The target is a methyltransferase domain-containing protein from Actinomycetes. The site combines a strand surface and its neighboring loop, a hydrophobic patch, and a polar region rich in arginine.

Target sequence: MDPRMNHEAAATDDGAARPRNAEARPRHDASRPRHEVPPPRHENLLTDNPALYEARFPDDDRLAGRWAEDCLRRHGAGPRVLDIGCGTGRDAAHLHAAGRTVVAADLSDAMLAYARTHHPGPEHVRADLRGFDLRTEPFDAVVCLDSALLYCHTNAELDGFLASCRRSLAPGGLLVAEMRNGAYFLGRTDLLDTPAVNGFTWRGTTHTSTTTLSLDRAAQLLRRTRRWTADDGTPPYEQRSAWRLLFPQEIRHLLATHGFETLALHDGPGPRTEPAWQEGLGPGETADQDRLHLVARLTDPG

Starting minibinder, 76 residues: LSEELQEFLTQEKIKELLQFFYENGAAIPDEEYMKEVFLEFVELKGAKPTDEEFEELWEAVFKKIKKVYKIIDDLP

Folding the sequences together gives this model.
């Protein structure tokens, strides 16, 4: 259930000096239950259209999957792997191609349907990373990539994620994660509170986004408001998202509380860093930049 | 780059530039228009780079702008 605001930005591709921005805004009548609903139910152009997601975020070289496999190999992980928050399934498929027995889990039915069709090999299941129990043989590793962990907005949700990983892993199993570094956003005036406009063309339609990031300090969240417009007559719409602002010391503490030993926590090189990781590059020594790379071992299964 | 021109690479100036791009309708992928708008920004700030200095400055600034957009746009 939901309401609206419409603004259209005019394109300036033909050399006209017109603002492309538009503000989008409306509301809804909230005093009667409905249902309410909720939660904003956001309509997510990219999550609802996995092919568009892959066009927007290409990874033809499978760099993230290759990085994850290298982590597993370097740390001697056994063959059974859970990819929790698998998205379109590219990383899980790479792990399968590398010889792993892979279960790929996501909360989005659209993502799972796409993954089964376009990136086969893994067993694809529906699960919520904030709390799951797949009731299968233990895994030798859990992989959680592309900031999927940061959908745990609260400490209780982080506890649920880590407890689920602990329950799912064989003793001595690995947790491998890759995510945005919360510390990077402290004092970054160039990243916060200023609209950023970006566009791309997909199947003949030009999509334009206007994005503003802000900090919710008390909730410890990075909040994003993104307004989408398209040149095909589709009405504008707004998406709101949030990610946990999670810091290296917090990560180490949470892991230790849940029976994990941190083997590596660093800012790169990694699959989404500049410069990007490639085989043969070892981890750096800092945790200051915009991505974090985590390898942890379950030493106390409880 | 001179000390004067290096100021355009600071977080504060990059934030101001992003706002200026927004107000003038400049955005990726139209790099040519963004460059034209950046020249106007530089002139409004009172800097007078040579053509060669401007090209070097733009390359460095645009690299930072692309990184900022990537971080903002590619979340999570």
């Amino acid at each position: 259930m939901d309401p609206r605001m419409n603004h259209e930005a005019a394109a300036t591709d033909d050399g006209a000096a017109r603002p492309r921005n538009a503000e989008a805004r409306p509301r809804h009548d909230a005093s009667r239950p409905r249902h309410e609903v909720p939660p904003p139910r956001h309509e997510n152009l990219l999550t609802d259209n996995p092919a568009l997601y892959e066009a927007r975020f290409p990874d033809d070289d499978r760099l993230a999957g290759r990085w994850a496999e290298d982590c597993l190999r370097r740390h001697g992980a056994g063959p059974r792997v859970l990819d929790i928050g698998c998205g379109t399934g590219r990383d899980a498929a790479h792990l399968h191609a590398a010889g792993r027995t892979v279960v790929a889990a996501d909360l989005s039915d659209a993502m799972l349907a796409y993954a089964r069709t376009h990136h086969p090999g893994p067993e694809h299941v529906r699960a919520d990373l904030r709390g799951f129990d797949l009731r299968t043989e233990p895994f030798d590793a859990v992989v959680c990539l592309d900031s999927a962990l940061l959908y745990c907005h609260t400490n209780a949700e982080l506890d649920g994620f880590l407890a689920s990983c602990r329950r799912s892993l064989a003793p001595g199993g690995l947790l491998v994660a890759e995510m945005r570094n919360g510390a990077y956003f402290l004092g970054r005036t160039d990243l916060l509170d200023t609209p950023a406009v970006n566009g791309f063309t997909w199947r003949g339609t030009t999509h334009t986004s206007t994005t503003t990031l802000s900090l919710d300090r008390a909730a410890q969240l990075l909040r994003r408001t993104r307004r989408w417009t398209a040149d095909d007559g589709t009405p504008p719409y707004e998406q709101r998202s949030a990610w946990r602002l999670l810091f290296p010391q917090e990560i180490r503490h949470l892991l230790a509380t849940h029976g994990f030993e941190t083997l590596a926590l660093h800012d790169g090189p990694g699959p989404r860093t500049e410069p990007a990781w490639q085989e043969g590059l070892g981890p750096g020594e800092t945790a200051d930049q915009d991505r974090l790379h985590l390898v942890a071992r379950l030493t106390d299964p409880g | 780059l001179s000390e004067e021109l290096q100021e355009f690479l600071t977080q504060e100036k990059i934030k101001e530039l992003l706002q200026f791009f927004y107000e003038n309708g400049a955005a990726i992928p139209d790099e040519e228009y963004m460059k034209e708008v950046f020249l106007e920004f530089v002139e409004l700030k009172g800097a007078k780079p040579t053509d060669e200095e401007f090209e070097e400055l733009w390359e460095a600034v645009f690299k930072k702008i692309k990184k900022v957009y990537k971080i903002i746009d590619d979340l999570p």

The binder's helix 2 lies along target residues 188 to 197, and the following loop meets target Gly199. Helix 4 covers the patch around target Phe185, Leu191 and Leu213, while the C-terminal tail reaches target Ser147 and Arg291. All structures and binding outcomes here are computed, and none is measured.

E23V, when placed in the starting binder, leaves predicted binding where it was. Neither glutamate nor valine at this helix 2 position keeps a steady contact with the target, so there is little to gain or lose directly, although the pose shifts. The starting sequence remains the running best.

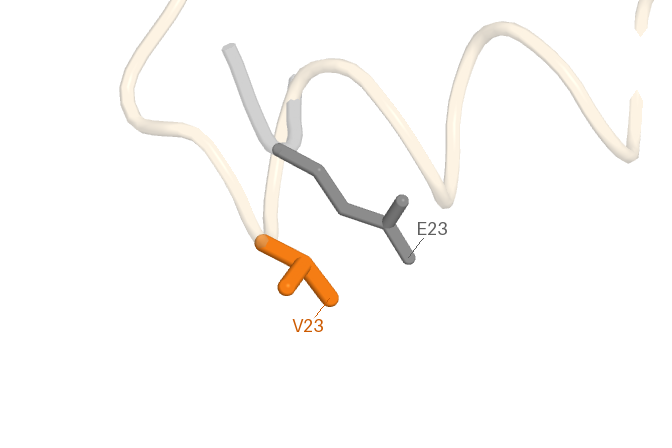
E23V, with the old side chain in gray and the new one in orange; target residues, blue in these close-ups, are too distant to appear here. Only one of the repeated predictions is pictured each time, with dashes for its possible hydrogen bonds; the text goes by what most predictions agree on, which may be fewer bonds.

The I72E mutant should bind the target less avidly than the running best. Binder Ile72, in helix 4, rests against target Leu191, Ala196, Thr211 and Leu213. Glutamate hydrogen-bonds to Thr211 but gives up the nonpolar partners, and the binder shifts. That bond probably cannot pay for putting a charge on a hydrophobic patch, and isoleucine stays.

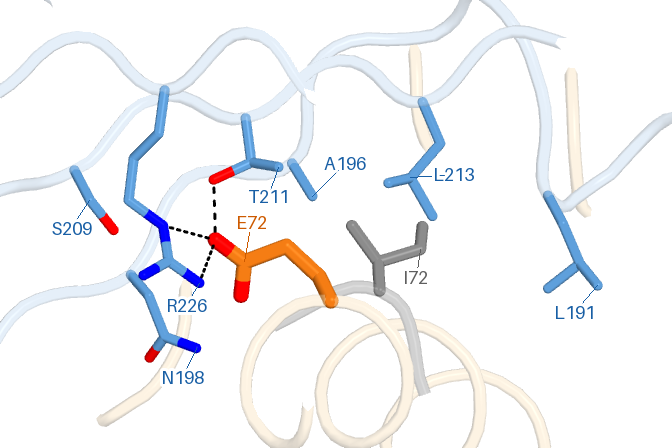
I72E among target Leu191, Ala196, Thr211, Leu213 and Arg226.

P76G — predicted call: better. The binder's terminal proline lies against target Ser147 and Trp243, with backbone hydrogen bonds to Ser147 and Arg291. Glycine loses the packing, keeps those bonds and adds target Asp146. Nearby, the backbones of binder Ile71 and Asp74 now bond to target Arg180. Removing the ring plausibly frees the tail to align with these polar groups. P76G is carried forward.

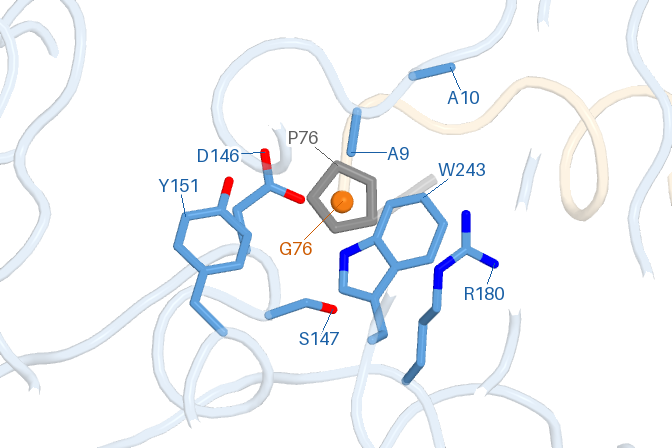
P76G with target Asp146, Ser147, Arg180 and Trp243.

K67R likely makes the binder neither tighter nor looser than the running best. Binder Lys67, in helix 4, forms a salt bridge with target Asp290, and arginine forms the same bridge. Either positive side chain seems to serve, so lysine stays.

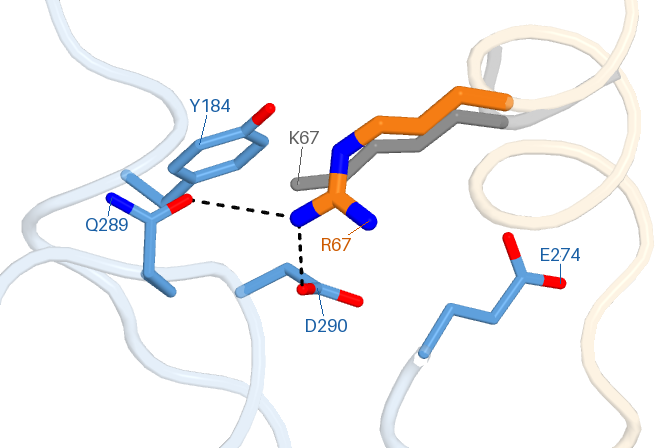
K67R beside target Tyr184, Glu274, Gln289 and Asp290.

K67W, when placed in the running best, unfavorably shifts predicted binding. Tryptophan trades the salt bridge for packing against target Tyr184, Phe185, Arg188 and Leu192. The pose changes, and binder Gln11 and Ile14 lose some of their original contacts with the target loop. The added surface apparently does not make up for the missing charge and the displacement, so the substitution is dropped.

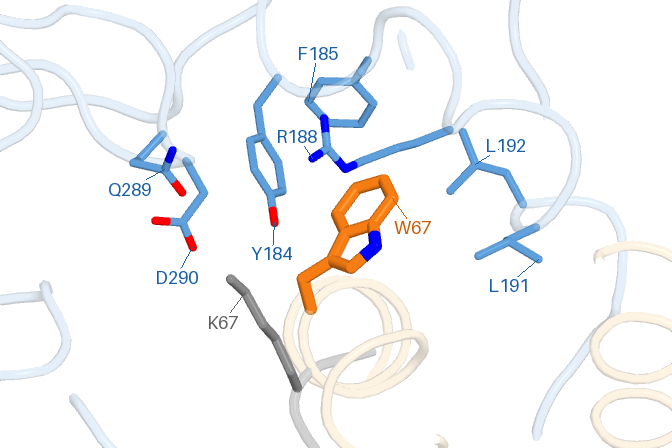
K67W with target Tyr184, Phe185, Arg188, Leu192 and Asp290.

The K15Q/I71F mutant should bind far less avidly than the running best. In helix 2, glutamine keeps lysine's bonds to the backbone of target Thr189 and Leu192 but loses the one to Thr194. In helix 4, phenylalanine adds packing against target Arg180 and Leu213, yet the backbone bond to Arg180 disappears and the binder moves. The ring may be too bulky, but this design cannot separate the substitutions. Neither is kept.

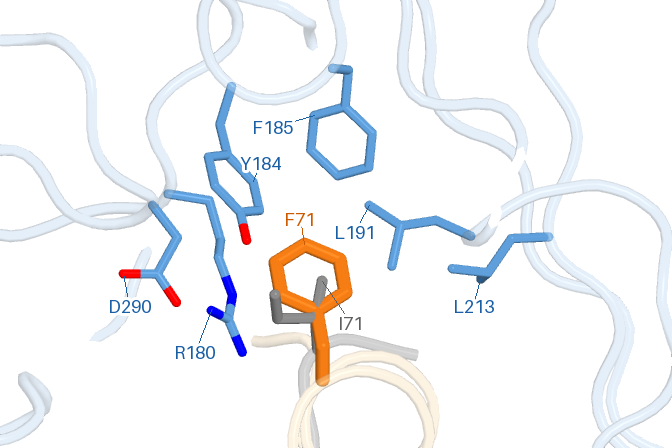
I71F among target Arg180, Tyr184, Phe185, Leu191 and Leu213.

Q11V with K70L — predicted call: far worse. Binder Gln11, in helix 2, touches target Arg188 and Asp190 and bonds to the Thr189 backbone; valine retains only the Asp190 contact. Binder Lys70, in helix 4, bonds to the backbone of target Arg272, whereas leucine merely grazes target Asp14. Both substitutions remove a side-chain hydrogen-bond donor, so either could contribute, and both are discarded.

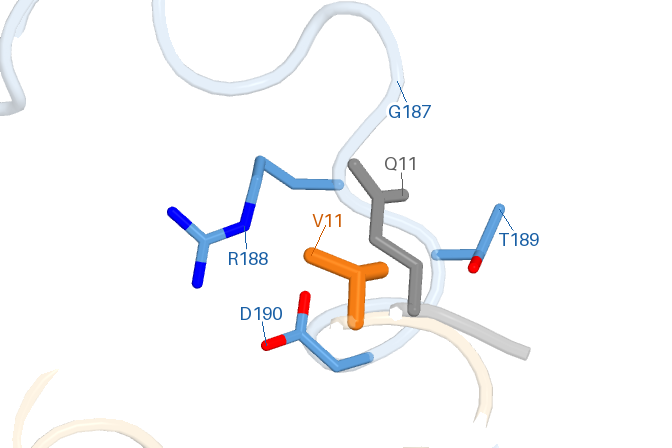
Q11V beside target Gly187, Arg188, Thr189 and Asp190.

D30Y likely makes the binder much looser than the running best. Binder Asp30, in the loop after helix 2, forms a salt bridge with target Arg20, while tyrosine finds no lasting partner. The pose shifts, costing binder Lys15 its bond to target Thr194 and binder Ala27 its contact with target Val197. The negative charge may help hold this end in position, and aspartate stays.

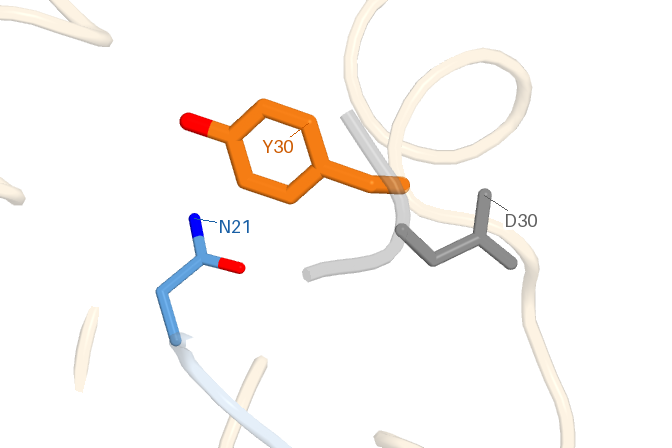
D30Y near target Asn21, with the old binder overlaid on the new pose.

D74G and L75P, when placed together in the running best, favorably shift predicted binding. In the binder's tail, Gly74 gives up aspartate's salt bridge to target Arg291, and its backbone bonds to target Arg224 and Arg226 instead of Arg180 and Arg224. Binder Pro75 keeps leucine's contact with target Phe57, loses Tyr53 and takes up a backbone bond to Arg180. Binder Asp73 also gains bonds to target Ser209 and Thr211. A flexible residue beside a rigid one may seat the tail better, though neither can be credited alone. Both are carried forward alongside P76G.

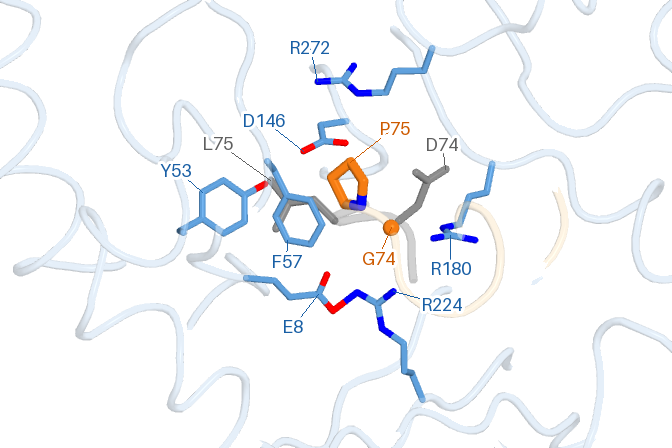
D74G and L75P with target Tyr53, Phe57, Arg180 and Arg224.

The I71V mutant should bind about as the running best does. Valine keeps the backbone bond to target Arg180 and the packing against Phe185 and Leu191, but no longer reaches Tyr184 or Asp290. Those last contacts therefore look dispensable. With no clear gain, the binder keeps Ile71.

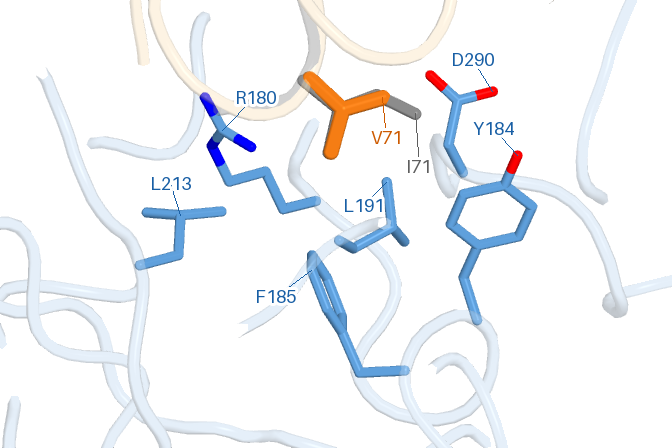
I71V among target Arg180, Tyr184, Phe185, Leu191 and Asp290.

G74Y — predicted call: worse. Where glycine uses only its backbone, tyrosine also leans on target Arg180 and Arg291 and hydrogen-bonds to Asp290 and the Arg272 backbone. However, the backbone bond to target Arg226 goes, and binder Asp73 loses its hold on target Ser209 and Thr211. Fitting the ring seems to cost the neighboring residue more than it returns, so glycine stays.

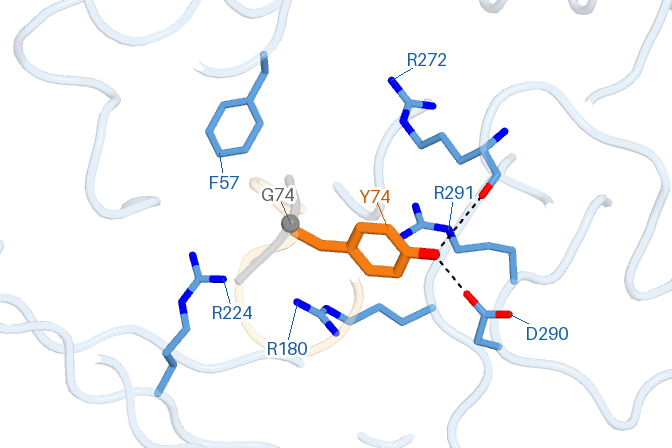
G74Y with target Arg180, Arg224, Arg272, Asp290 and Arg291.

I72Y with P75Y likely makes the binder looser than the running best. Binder Tyr72 retains isoleucine's partners and adds bonds to the backbone of target Leu191 and Thr194. Binder Tyr75 spreads onto target residues including Leu46 and Tyr53, but loses proline's backbone bond to Arg180. Binder Asp73 again parts from target Ser209. Disturbed tail geometry could outweigh the new contacts, though either tyrosine might be responsible. The pair is dropped.

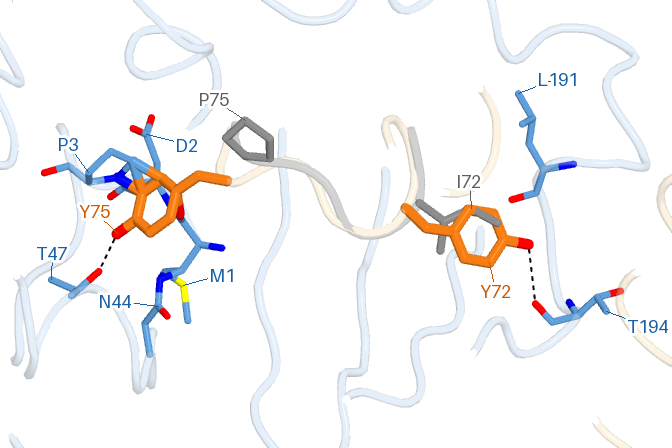
I72Y and P75Y with target Asp2, Pro3, Thr47, Leu191 and Thr194.

V68R and G76Q, when placed in the running best, shift predicted binding sharply for the worse. Binder Val68, in helix 4, sits against target Asp190 and Leu191; arginine still touches Leu191 and bonds to Thr194 and the Asp190 backbone. Binder Gln76 gains bonds to target Tyr151 and Trp243 but loses glycine's backbone bond to Asp146. The pose moves, and binder Gln11 releases target Arg188 and Thr189. One or both larger side chains may push the binder out of register, and neither is retained.

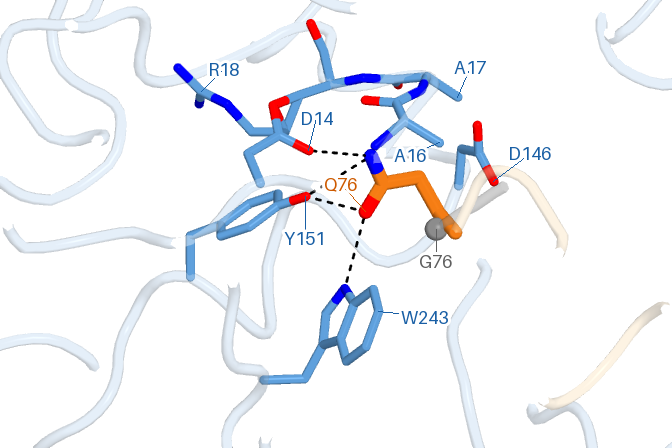
G76Q near target Arg18, Asp146, Tyr151 and Trp243.

The D30W/I72N mutant should bind much less avidly than the running best. Binder Asp30, now paired with target Arg18, gives way to a tryptophan with no stable contact. Binder Asn72 loses isoleucine's packing against target Leu191 and Thr211. The binder shifts, breaking the backbone bond between its Ile28 and target Gly199. This echoes both D30Y and I72E, without showing how the cost divides. Both substitutions are discarded.

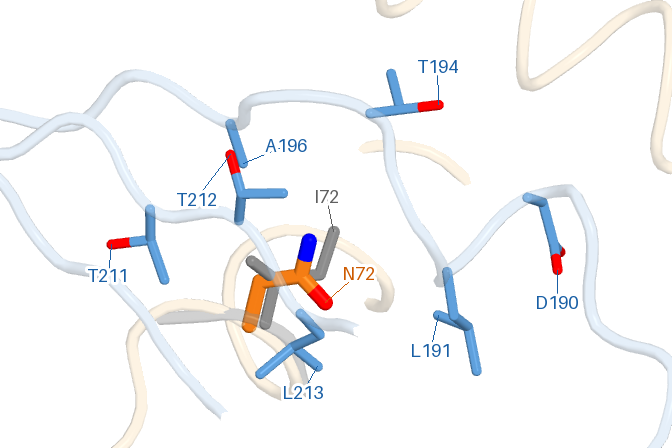
I72N among target Leu191, Ala196, Thr211 and Leu213.

Y22F — predicted call: no real difference. Binder Tyr22, in helix 2, lies against target Ala24, Pro195, Val197 and Thr210, and phenylalanine keeps all but Ala24. The ring appears to supply the useful contact, with little help from the hydroxyl. Tyrosine stays.

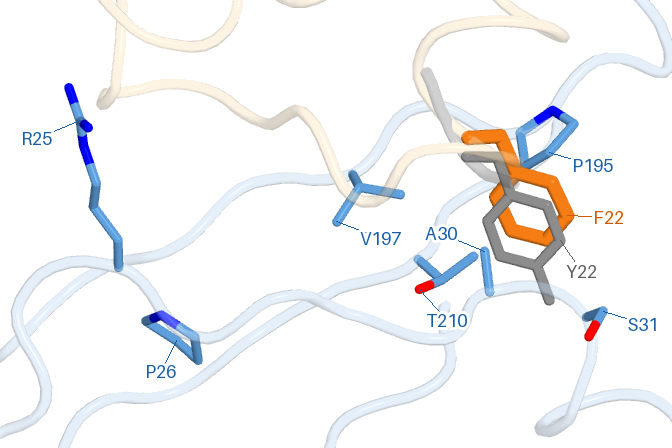
Y22F beside target Pro195, Val197 and Thr210.

Q11T likely leaves the binder neither tighter nor looser than the running best. Threonine loses glutamine's hydrogen bonds to target Thr189 but nestles against Thr189 and Asp190, and binder Lys15 gains contact with target Asp190. Those bonds thus seem replaceable. This raises suspicion of K70L in the earlier Q11V design, although threonine is more polar than valine and cannot settle the matter. The binder keeps Gln11.

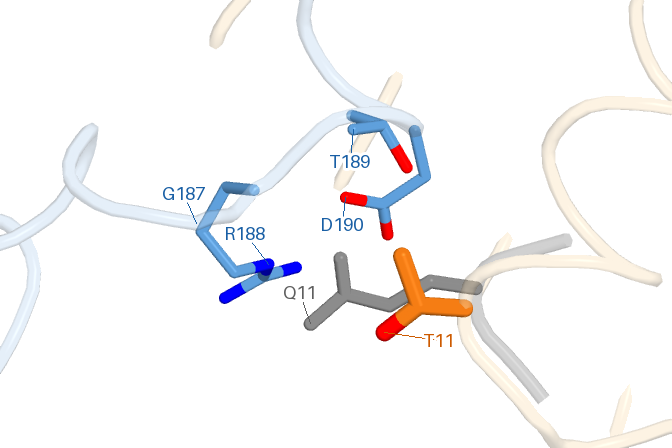
Q11T beside target Gly187, Arg188, Thr189 and Asp190.

I28M, when placed in the running best, favorably shifts predicted binding. Binder Ile28, in the loop after helix 2, pairs backbone to backbone with target Gly199. Methionine keeps that bond, extends the pairing to target Val197 and rests against Asn198. Lacking isoleucine's branch next to the main chain, it may let the loop lie closer along the strand. I28M is carried forward.

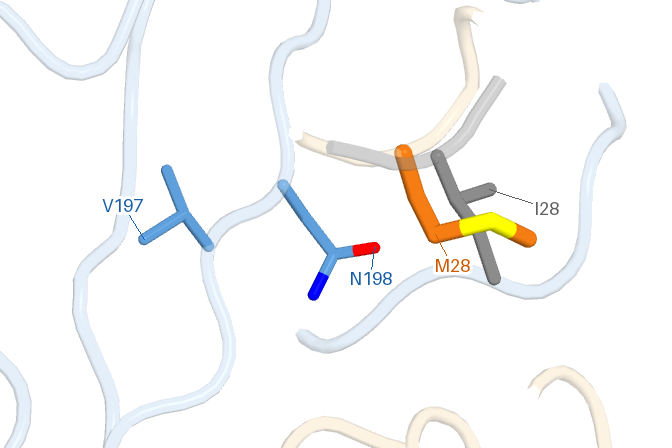
I28M with target Val197 and Asn198.

The best design overall carries I28M, D74G, L75P and P76G. It is predicted to bind far better than the starting sequence, and its interface is modelled with confidence.

Final sequence: LSEELQEFLTQEKIKELLQFFYENGAAMPDEEYMKEVFLEFVELKGAKPTDEEFEELWEAVFKKIKKVYKIIDGPG

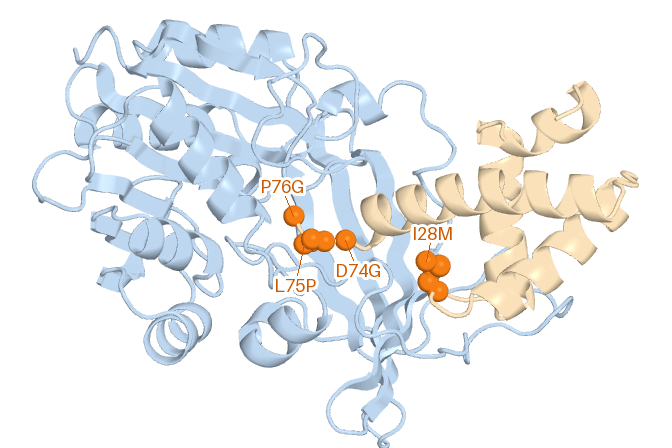
The whole final complex, with the target in pale blue, the binder in pale orange and side chains that differ from the start as orange spheres.

For this target, the predictions favor moderately sized aliphatic side chains on binder helix 4: Val68, isoleucine or valine at 71, and Ile72, all gathered around target Leu191. Polar residues flank them in the binder, with lysine or arginine at 67 facing target Asp290, Lys70 reaching the target backbone, and Asp73 engaging target Ser209, Thr211 and Arg226. The favored tail is Gly74, Pro75 and Gly76, which offers its backbone to the target's arginines.

Elsewhere on the binder, the predictions favor methionine at 28 along the target strand and aspartate at 30 near the target's N-terminal arginines. On helix 2, position 22 takes tyrosine or phenylalanine, position 11 takes glutamine or threonine, and Lys15 bonds to the target loop.

The predictions disfavor a negative charge at binder position 72 and large aromatics at 30, 67 or 74. Evidence against extra bulk at 68, 71, 72, 75 and 76, or against replacing Lys15 and Lys70, is less direct because it comes from paired substitutions. Larger side chains often gain local contacts while other binder residues lose theirs, so judge each substitution by what it does to the whole modelled interface.